Engineer: How does an antibody grip a surface of strands and loops where charged and polar side chains leave little hydrophobic area to bury? Our target is bacterial 50S ribosomal protein L30: MANTAGSRVLRITLKRSGIGCPRYQRETLRGLGLTRLGKTTTRHDSPSLQGRLRTVRHLIEVCEHES

The starting Fv is: VH: EVKLVESEGGLVQPGSSMKFSCTASGFTSSKYWMAWVRQVPGKGLEWVANINGNGSLKDYLDSLKSRFIISRDNAKNILYLQMSSLKSEDTATYYCARTRGVNVFDYWGQGTTLTVSS VL: DIVMTQSQKFMSTSVGDRVSVTCKASQNIENFLAWYQQKPGQSPKALIYSASTRFSGVPDRFTGSGSGTDFTLTINNVQSEDLAYFCQQSLDTPLTFGGGTKLEIK

Folding the sequences together gives this model.
Amino acid sequence: MANTAGSRVLRITLKRSGIGCPRYQRETLRGLGLTRLGKTTTRHDSPSLQGRLRTVRHLIEVCEHES
Amino acid sequence: EVKLVESEGGLVQPGSSMKFSCTASGFTSSKYWMAWVRQVPGKGLEWVANINGNGSLKDYLDSLKSRFIISRDNAKNILYLQMSSLKSEDTATYYCARTRGVNVFDYWGQGTTLTVSS
Amino acid sequence: DIVMTQSQKFMSTSVGDRVSVTCKASQNIENFLAWYQQKPGQSPKALIYSASTRFSGVPDRFTGSGSGTDFTLTINNVQSEDLAYFCQQSLDTPLTFGGGTKLEIK
Repeated sequence: MANTAGSRVLRITLKRSGIGCPRYQRETLRGLGLTRLGKTTTRHDSPSLQGRLRTVRHLIEVCEHES
Repeated sequence: EVKLVESEGGLVQPGSSMKFSCTASGFTSSKYWMAWVRQVPGKGLEWVANINGNGSLKDYLDSLKSRFIISRDNAKNILYLQMSSLKSEDTATYYCARTRGVNVFDYWGQGTTLTVSS
Repeated sequence: DIVMTQSQKFMSTSVGDRVSVTCKASQNIENFLAWYQQKPGQSPKALIYSASTRFSGVPDRFTGSGSGTDFTLTINNVQSEDLAYFCQQSLDTPLTFGGGTKLEIK
């Protein structure tokens, strides 16, 4: 199903290593593709994404992009 | 008006070092991730590196990260690419580019050509 | 790494024609795809982001479509200056480009 073009888009960057973090945080980073410092991924915002971002918020930088 | 101007290219021998600069105008460069992208003659485009607004986060193509350093001077609105231990496969036109928030390059410089030849 | 494939390296066409340039991603990239144009002697220029959204100033003869792994740039009313088109996935670094499609204008 096509997503509407107006979906909010987030840029997510790993700014601190997940080394030493609990397994669920490391798995969340892996699921987001954030496998090394400076790695950047782009996702459509959603409630499920926001939940994953909260789990690792201390490790990431999030930039919003609305257009 | 957004404008990106790369420094002059050159012809160098293998093993040499080279530093490119890119002067940005028409926007607040520190608010943007910036990037270097290169184009090998007759081939497609290859992303080299990017750097966030304040310069604290950098990412590189894995094969280049031991030899290339991206940096920026926000007081002067200049982006840099320091290249060392140059090889013939580094021969390309190098573009400075501004990244948009979706990892897309909305403005490109005119390009600068590096030739590495023995 | 996400591999972007433009299977047609060259396409023959004529001024005024409609052409479709295709691009395939090695994995689902949702709609995180951009298109660039490169004219002879010039740097690339951004055309489309998010698969179908035109950058400001881009004529509406350029239309992007697709999602997931299969994407198309449709060019209506081909101009004599239309030369090369590249796709790029914008999902994850390393950011990767297709090999390009060059139009050969008759």

Analyst: It has to match side chains and backbone alike. Structures and outcomes here are all computed, not measured, with each effect resting on a model's assessment of the interface. Numbering is sequential along each chain. Binder residues carry VH or VL, the rest are the target's, and the reference is the best design so far.

Engineer: What does arginine in place of VH Gly101, in CDR-H3, do to affinity?

Analyst: Nothing meaningful is predicted, so the reference stays. Glycine grazes Arg11 and His65, while arginine only brushes Glu66, forming no salt bridge.

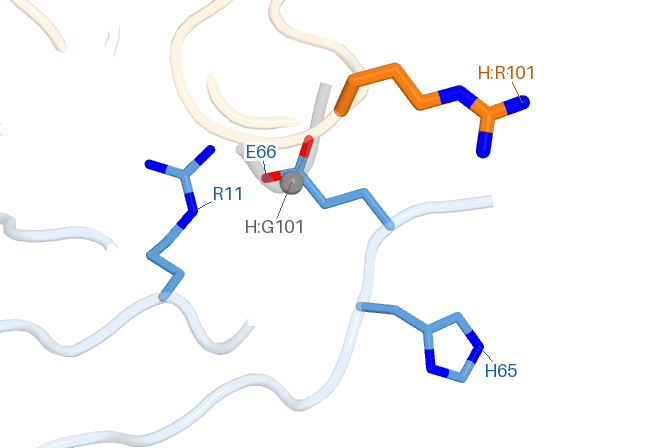
Arginine in place of VH Gly101 near Arg11, His65 and Glu66, with the old side chain gray, the new orange and target residues blue. In every panel, a dashed line is a polar contact in that particular model; only those that persist from model to model count as bonds in the text.

Engineer: If we put leucine in place of VH Lys58, asparagine in place of VH Asp59 and glutamate in place of VL Thr93, do we lose affinity?

Analyst: Yes, predicted affinity falls, and we drop them. In CDR-H2, Lys58 skims Leu37 and Gly38, and Asp59 pairs with Arg36. In CDR-L3, Thr93 makes backbone bonds to Lys39 and Thr40. Losing Asp59's charge could matter, but the variant has no reliable pose and no substitution is isolated.

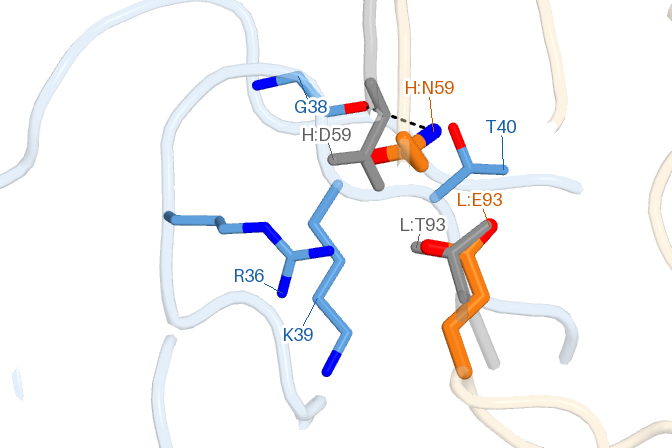
Glutamate in place of VL Thr93 and asparagine in place of VH Asp59, with Arg36, Gly38, Lys39 and Thr40.

Engineer: What is the expected affinity change with isoleucine in place of VL Thr93?

Analyst: An increase, making this the reference. Isoleucine keeps the backbone bond to Thr40 and rests against that residue, but loses the bond to Lys39. The pose shifts, adding salt bridges from VH Asp59 to Arg11 and VL Asp92 to Lys39, so the benefit may extend beyond local packing.

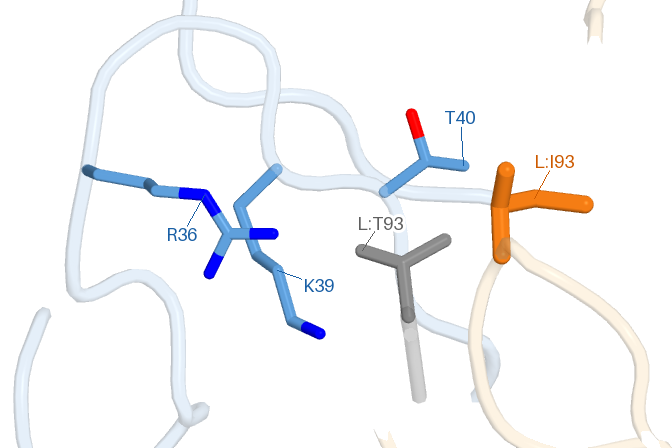
Isoleucine in place of VL Thr93, with Arg36, Lys39 and Thr40.

Engineer: Is the variant with methionine in place of VH Trp33 predicted to be the better binder?

Analyst: No, predicted worse, so tryptophan stays. Its CDR-H1 ring lies against Arg11 and His65. A flexible chain may support this arrangement less well, though the model cannot place the variant with confidence.

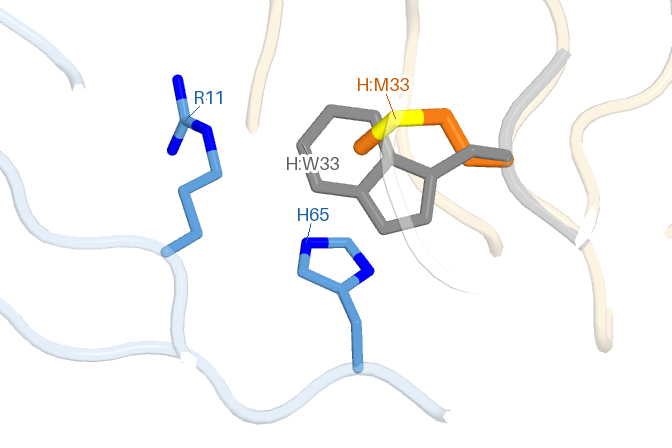
Methionine in place of VH Trp33, laid onto the earlier pose, with Arg11 and His65.

Engineer: Take valine in place of VH Gly101, leucine in place of VL Phe32 and threonine in place of VL Ile93. Does that retain less affinity than the reference?

Analyst: No, it is predicted to hold more, and all three carry forward. Glycine offered a backbone bond to His65; valine nestles against Arg11 and Cys63 through Glu66, with a backbone bond to Glu66. In CDR-L1, leucine only grazes Val9, Thr42 and His44, where phenylalanine packed. The restored threonine regains its Lys39 bond. Valine's packing looks helpful, but the pose shifts again and credit cannot be divided.

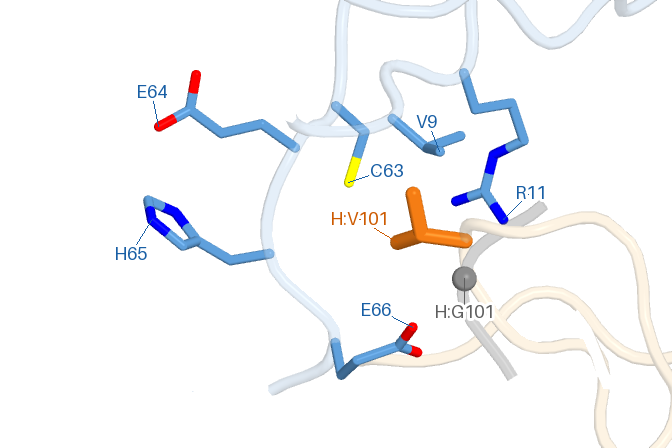
Valine in place of VH Gly101, with the old binder laid onto the new pose, beside Val9, Arg11 and Cys63 through Glu66.

Engineer: How is the favourability of binding affected by glutamine in place of VH Arg100, alanine in place of VL Ser50, leucine in place of VL Ser90 and tyrosine in place of VL Asp92?

Analyst: It goes down sharply in the prediction, and none is kept. Glutamine loses arginine's salt bridge to Glu66, and neighbouring VH Val101 loses Glu66 too. Tyrosine trades a hydrogen bond to Thr41 for packing, leucine preserves the backbone bond to Thr42, and alanine gives up a faint Val9 contact. The lost polar pairings are plausible causes.

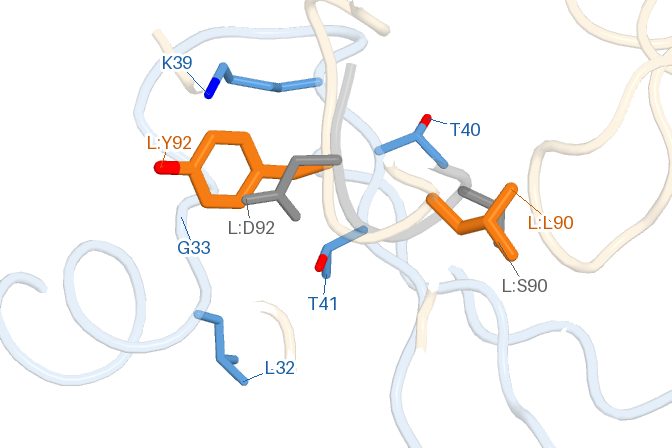
Tyrosine in place of VL Asp92 and leucine in place of VL Ser90, with Leu32, Gly33, Lys39, Thr40 and Thr41.

Engineer: What does lysine in place of VH Arg100 do to affinity?

Analyst: It lowers predicted affinity, so arginine stays. Lysine keeps the backbone bond to Arg11 but lies against His65 instead of pairing with Glu66. Positive charge alone seems insufficient; arginine's reach and broad guanidinium group probably matter.

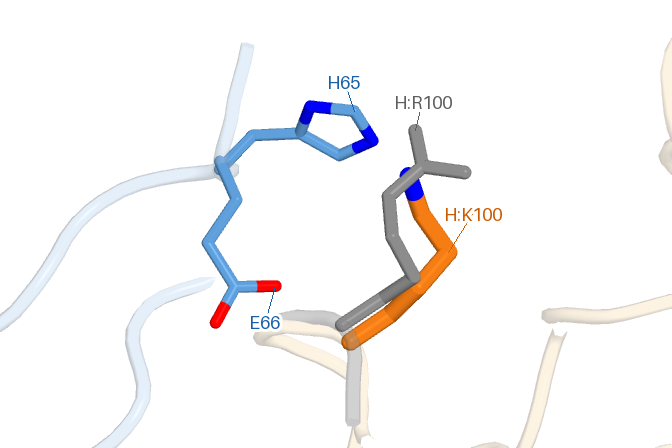
Lysine in place of VH Arg100, with His65 and Glu66.

Engineer: If we put threonine in place of VH Val102, do we lose affinity?

Analyst: No, the model has us gaining it, and this becomes the reference. Both similarly shaped side chains sit against Val9. A hydroxyl may suit the polar surroundings, but the contacts do not explain the gain.

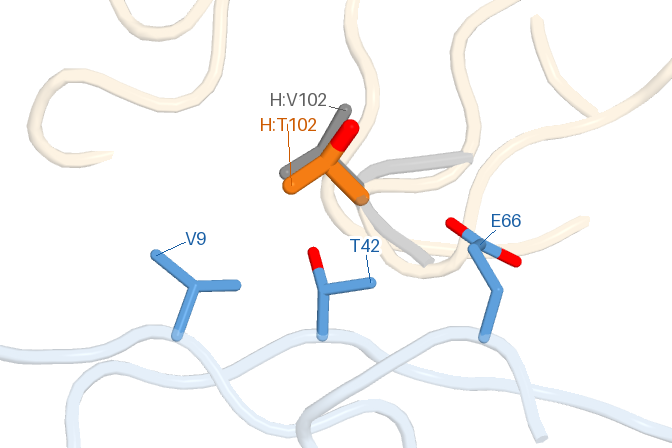
Threonine in place of VH Val102, with Val9, Thr42 and Glu66.

Engineer: What affinity change is expected with lysine in place of VH Asn103?

Analyst: A decrease, so we leave it out. Asparagine bonds to Thr40 and touches Thr42. Lysine packs along Thr40 and Thr41 and bonds to Thr42 and the Thr41 backbone. However, backbone bonds from VH Arg100 to Arg11 and VL Thr93 to Thr40 disappear, suggesting that the long, charged chain unsettles its neighbours.

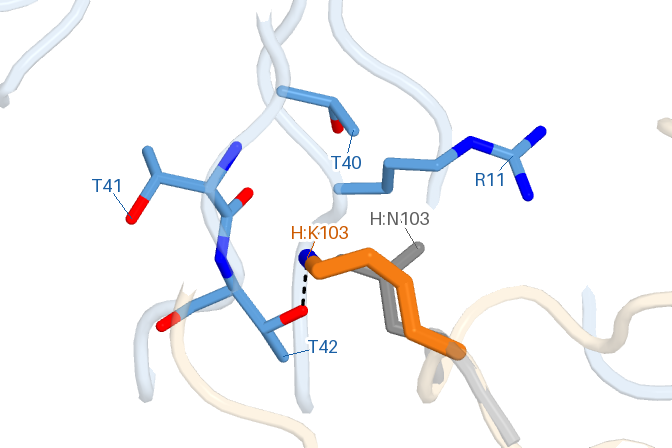
Lysine in place of VH Asn103, with Arg11, Thr40, Thr41 and Thr42.

Engineer: Is the variant with phenylalanine in place of VL Leu91 predicted to bind better?

Analyst: Yes, predicted better, and it is our new reference. This CDR-L3 position keeps its backbone pairing with Thr42, while its other backbone bond moves from Thr41 to Arg43. Phenylalanine also lies against Arg43, plausibly because a flat ring suits arginine. VL Glu30 gains a bond to the His44 backbone.

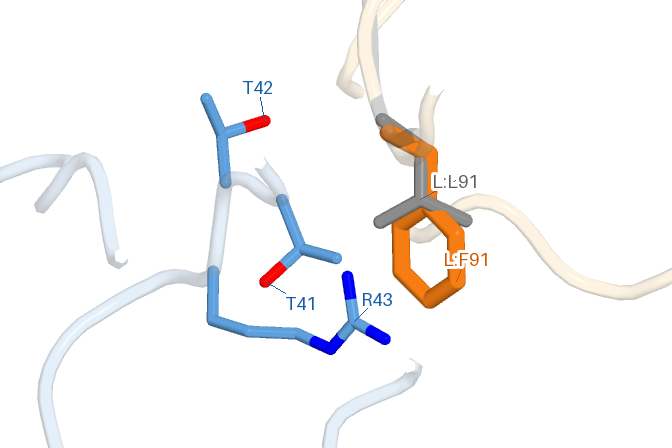
Phenylalanine in place of VL Leu91, with Thr41, Thr42 and Arg43.

Engineer: Does the variant with glutamate in place of VH Asp59 retain less affinity?

Analyst: Yes, far less by prediction, so aspartate stays. The Arg36 salt bridge survives and a bond to the Thr40 backbone appears. But this residue and VH Leu57 both leave Gly38, and VH Tyr60 loses its backbone bond to Arg36. The extra methylene probably disturbs a close CDR-H2 fit.

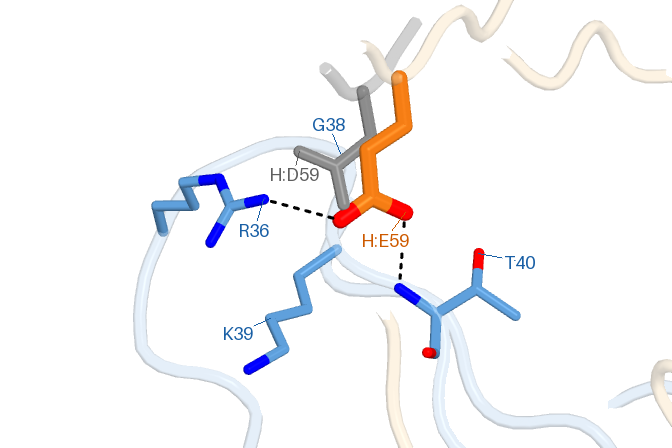
Glutamate in place of VH Asp59, with Arg36, Gly38, Lys39 and Thr40.

Engineer: How does binding favourability respond to methionine in place of both VH Trp33 and VH Arg100, with leucine in place of VL Phe91?

Analyst: It is computed to go down, and the reference stands. Met33 keeps Arg11 but loses Thr13, Met100 cannot form the Glu66 salt bridge, and Leu91 gives up Arg43. Each substitution has been unfavourable separately or resembles one that was, but their shares here are unknown.

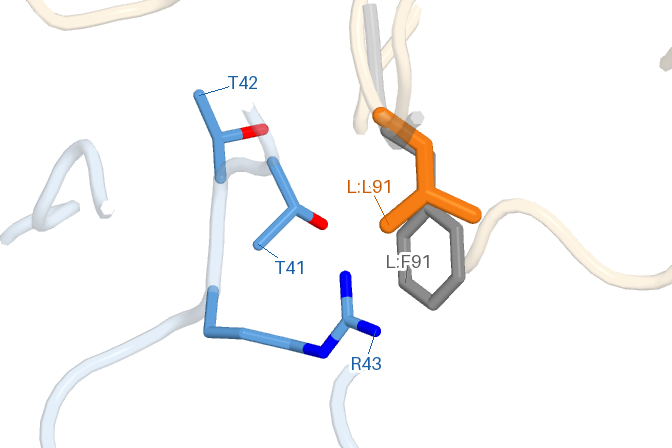
Leucine in place of VL Phe91, with Thr41, Thr42 and Arg43.

Engineer: What does serine in place of VH Gly53 do to affinity?

Analyst: Predicted affinity holds steady, and we keep glycine. Neither residue makes lasting contact with the target from this part of CDR-H2.

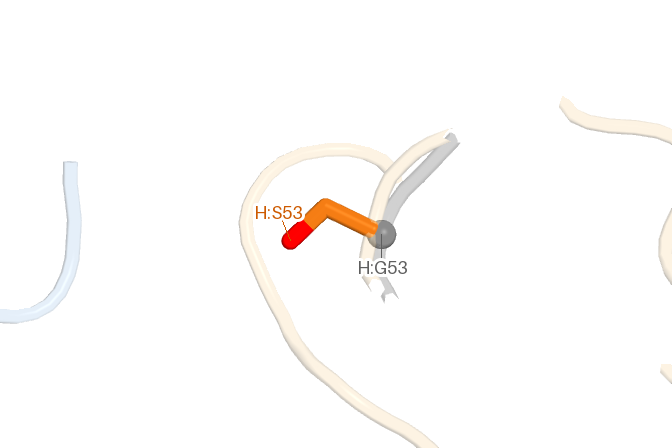
Serine in place of VH Gly53, with no target residue close enough to draw.

Engineer: If we put asparagine in place of VL Ser50, do we lose affinity?

Analyst: No, modelled affinity is kept, and the reference is unchanged. Both CDR-L2 residues merely brush Val9, whose side chain offers no hydrogen-bonding partner.

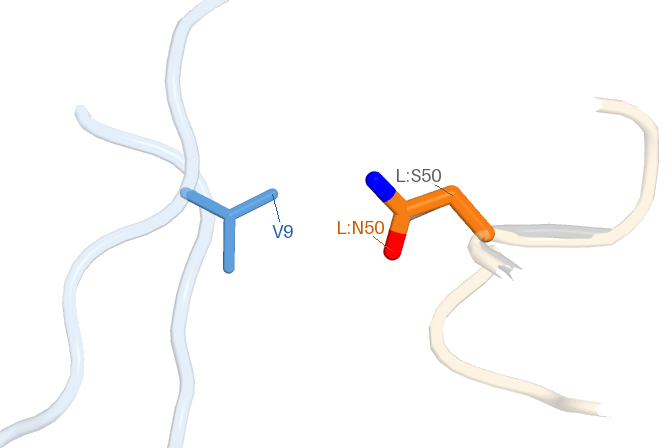
Asparagine in place of VL Ser50, with Val9.

Engineer: What affinity change is expected with phenylalanine in place of VH Ser29, methionine in place of VH Trp33, proline in place of VH Lys58 and leucine in place of VH Asn103?

Analyst: An increase, and all four carry forward. Where asparagine touched only Thr42, leucine fits against Arg11 and Thr40 through Thr42, perhaps using their nonpolar carbons. Position 29 stays out of contact, and proline skims Leu37 and Gly38 as lysine did. Methionine again keeps Arg11 and loses Thr13, while VH Asn52 gains a bond to Glu61. Methionine was unfavourable alone, so its companions may compensate, or the changed setting may suit it.

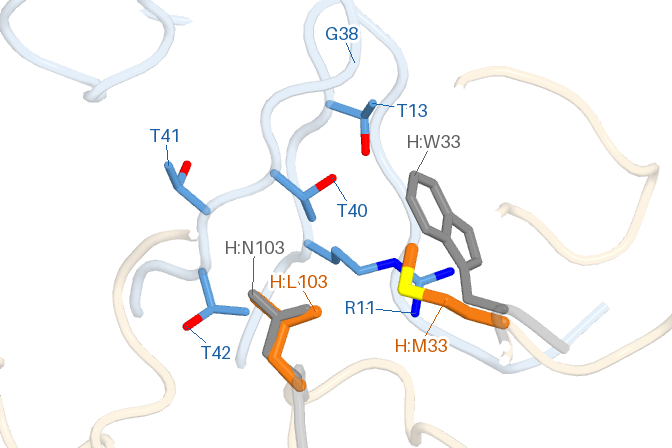
Leucine in place of VH Asn103 and methionine in place of VH Trp33, with Arg11, Thr13, Gly38 and Thr40 through Thr42.

Engineer: With isoleucine in place of VH Val101, methionine in place of VH Thr102 and alanine in place of VH Leu103, is the variant predicted to bind better?

Analyst: No, predicted worse, so we drop it. Isoleucine keeps Glu64 through Glu66 but exchanges Arg11 for Cys63. Methionine only grazes Val9 and Thr42, and alanine reduces leucine's broad contact to a trace at Thr42. Looser CDR-H3 packing is a likely cause, though no substitution is isolated.

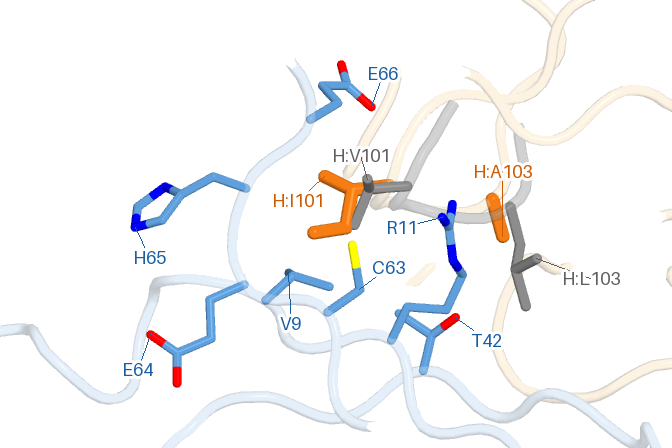
Isoleucine in place of VH Val101 and alanine in place of VH Leu103, with Val9, Arg11, Thr42 and Cys63 through Glu66.

Engineer: Which design is best overall?

Analyst: The reference carrying VH Phe29, Met33, Pro58, Val101, Thr102 and Leu103, with VL Leu32 and Phe91. It has a confidently modelled interface and is predicted to bind far better than the start: VH: EVKLVESEGGLVQPGSSMKFSCTASGFTFSKYMMAWVRQVPGKGLEWVANINGNGSLPDYLDSLKSRFIISRDNAKNILYLQMSSLKSEDTATYYCARTRVTLVFDYWGQGTTLTVSS VL: DIVMTQSQKFMSTSVGDRVSVTCKASQNIENLLAWYQQKPGQSPKALIYSASTRFSGVPDRFTGSGSGTDFTLTINNVQSEDLAYFCQQSFDTPLTFGGGTKLEIK

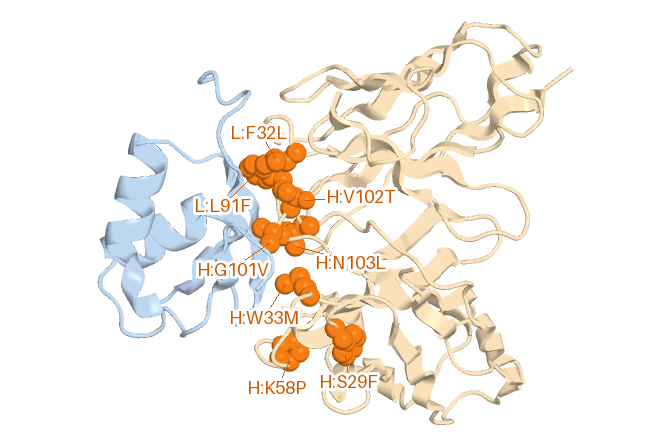
The final complex, target pale blue and binder pale orange, with side chains that differ from the start as orange spheres.

Engineer: So what does this target want from a binder?

Analyst: The predictions favor backbone pairing between VL positions 90 to 93 and Lys39 through Arg43, with an aromatic ring at VL 91 against Arg43. They favor two precisely sized charges: VH Asp59 for Arg36 and VH Arg100 for Glu66. CDR-H3 does best with threonine at VH 102 beside Val9 and branched hydrophobic residues at VH 101 and 103 around Arg11, although those two succeed only within combinations. VH 53 and VL 50 appear indifferent to the small polar changes tried.

Avoid lengthening VH Asp59, replacing VH Arg100 even with lysine, or putting lysine at VH 103, and treat methionine at VH 33 as dependent on its setting. In these predictions, a new contact can be a poor bargain when neighbouring residues lose theirs.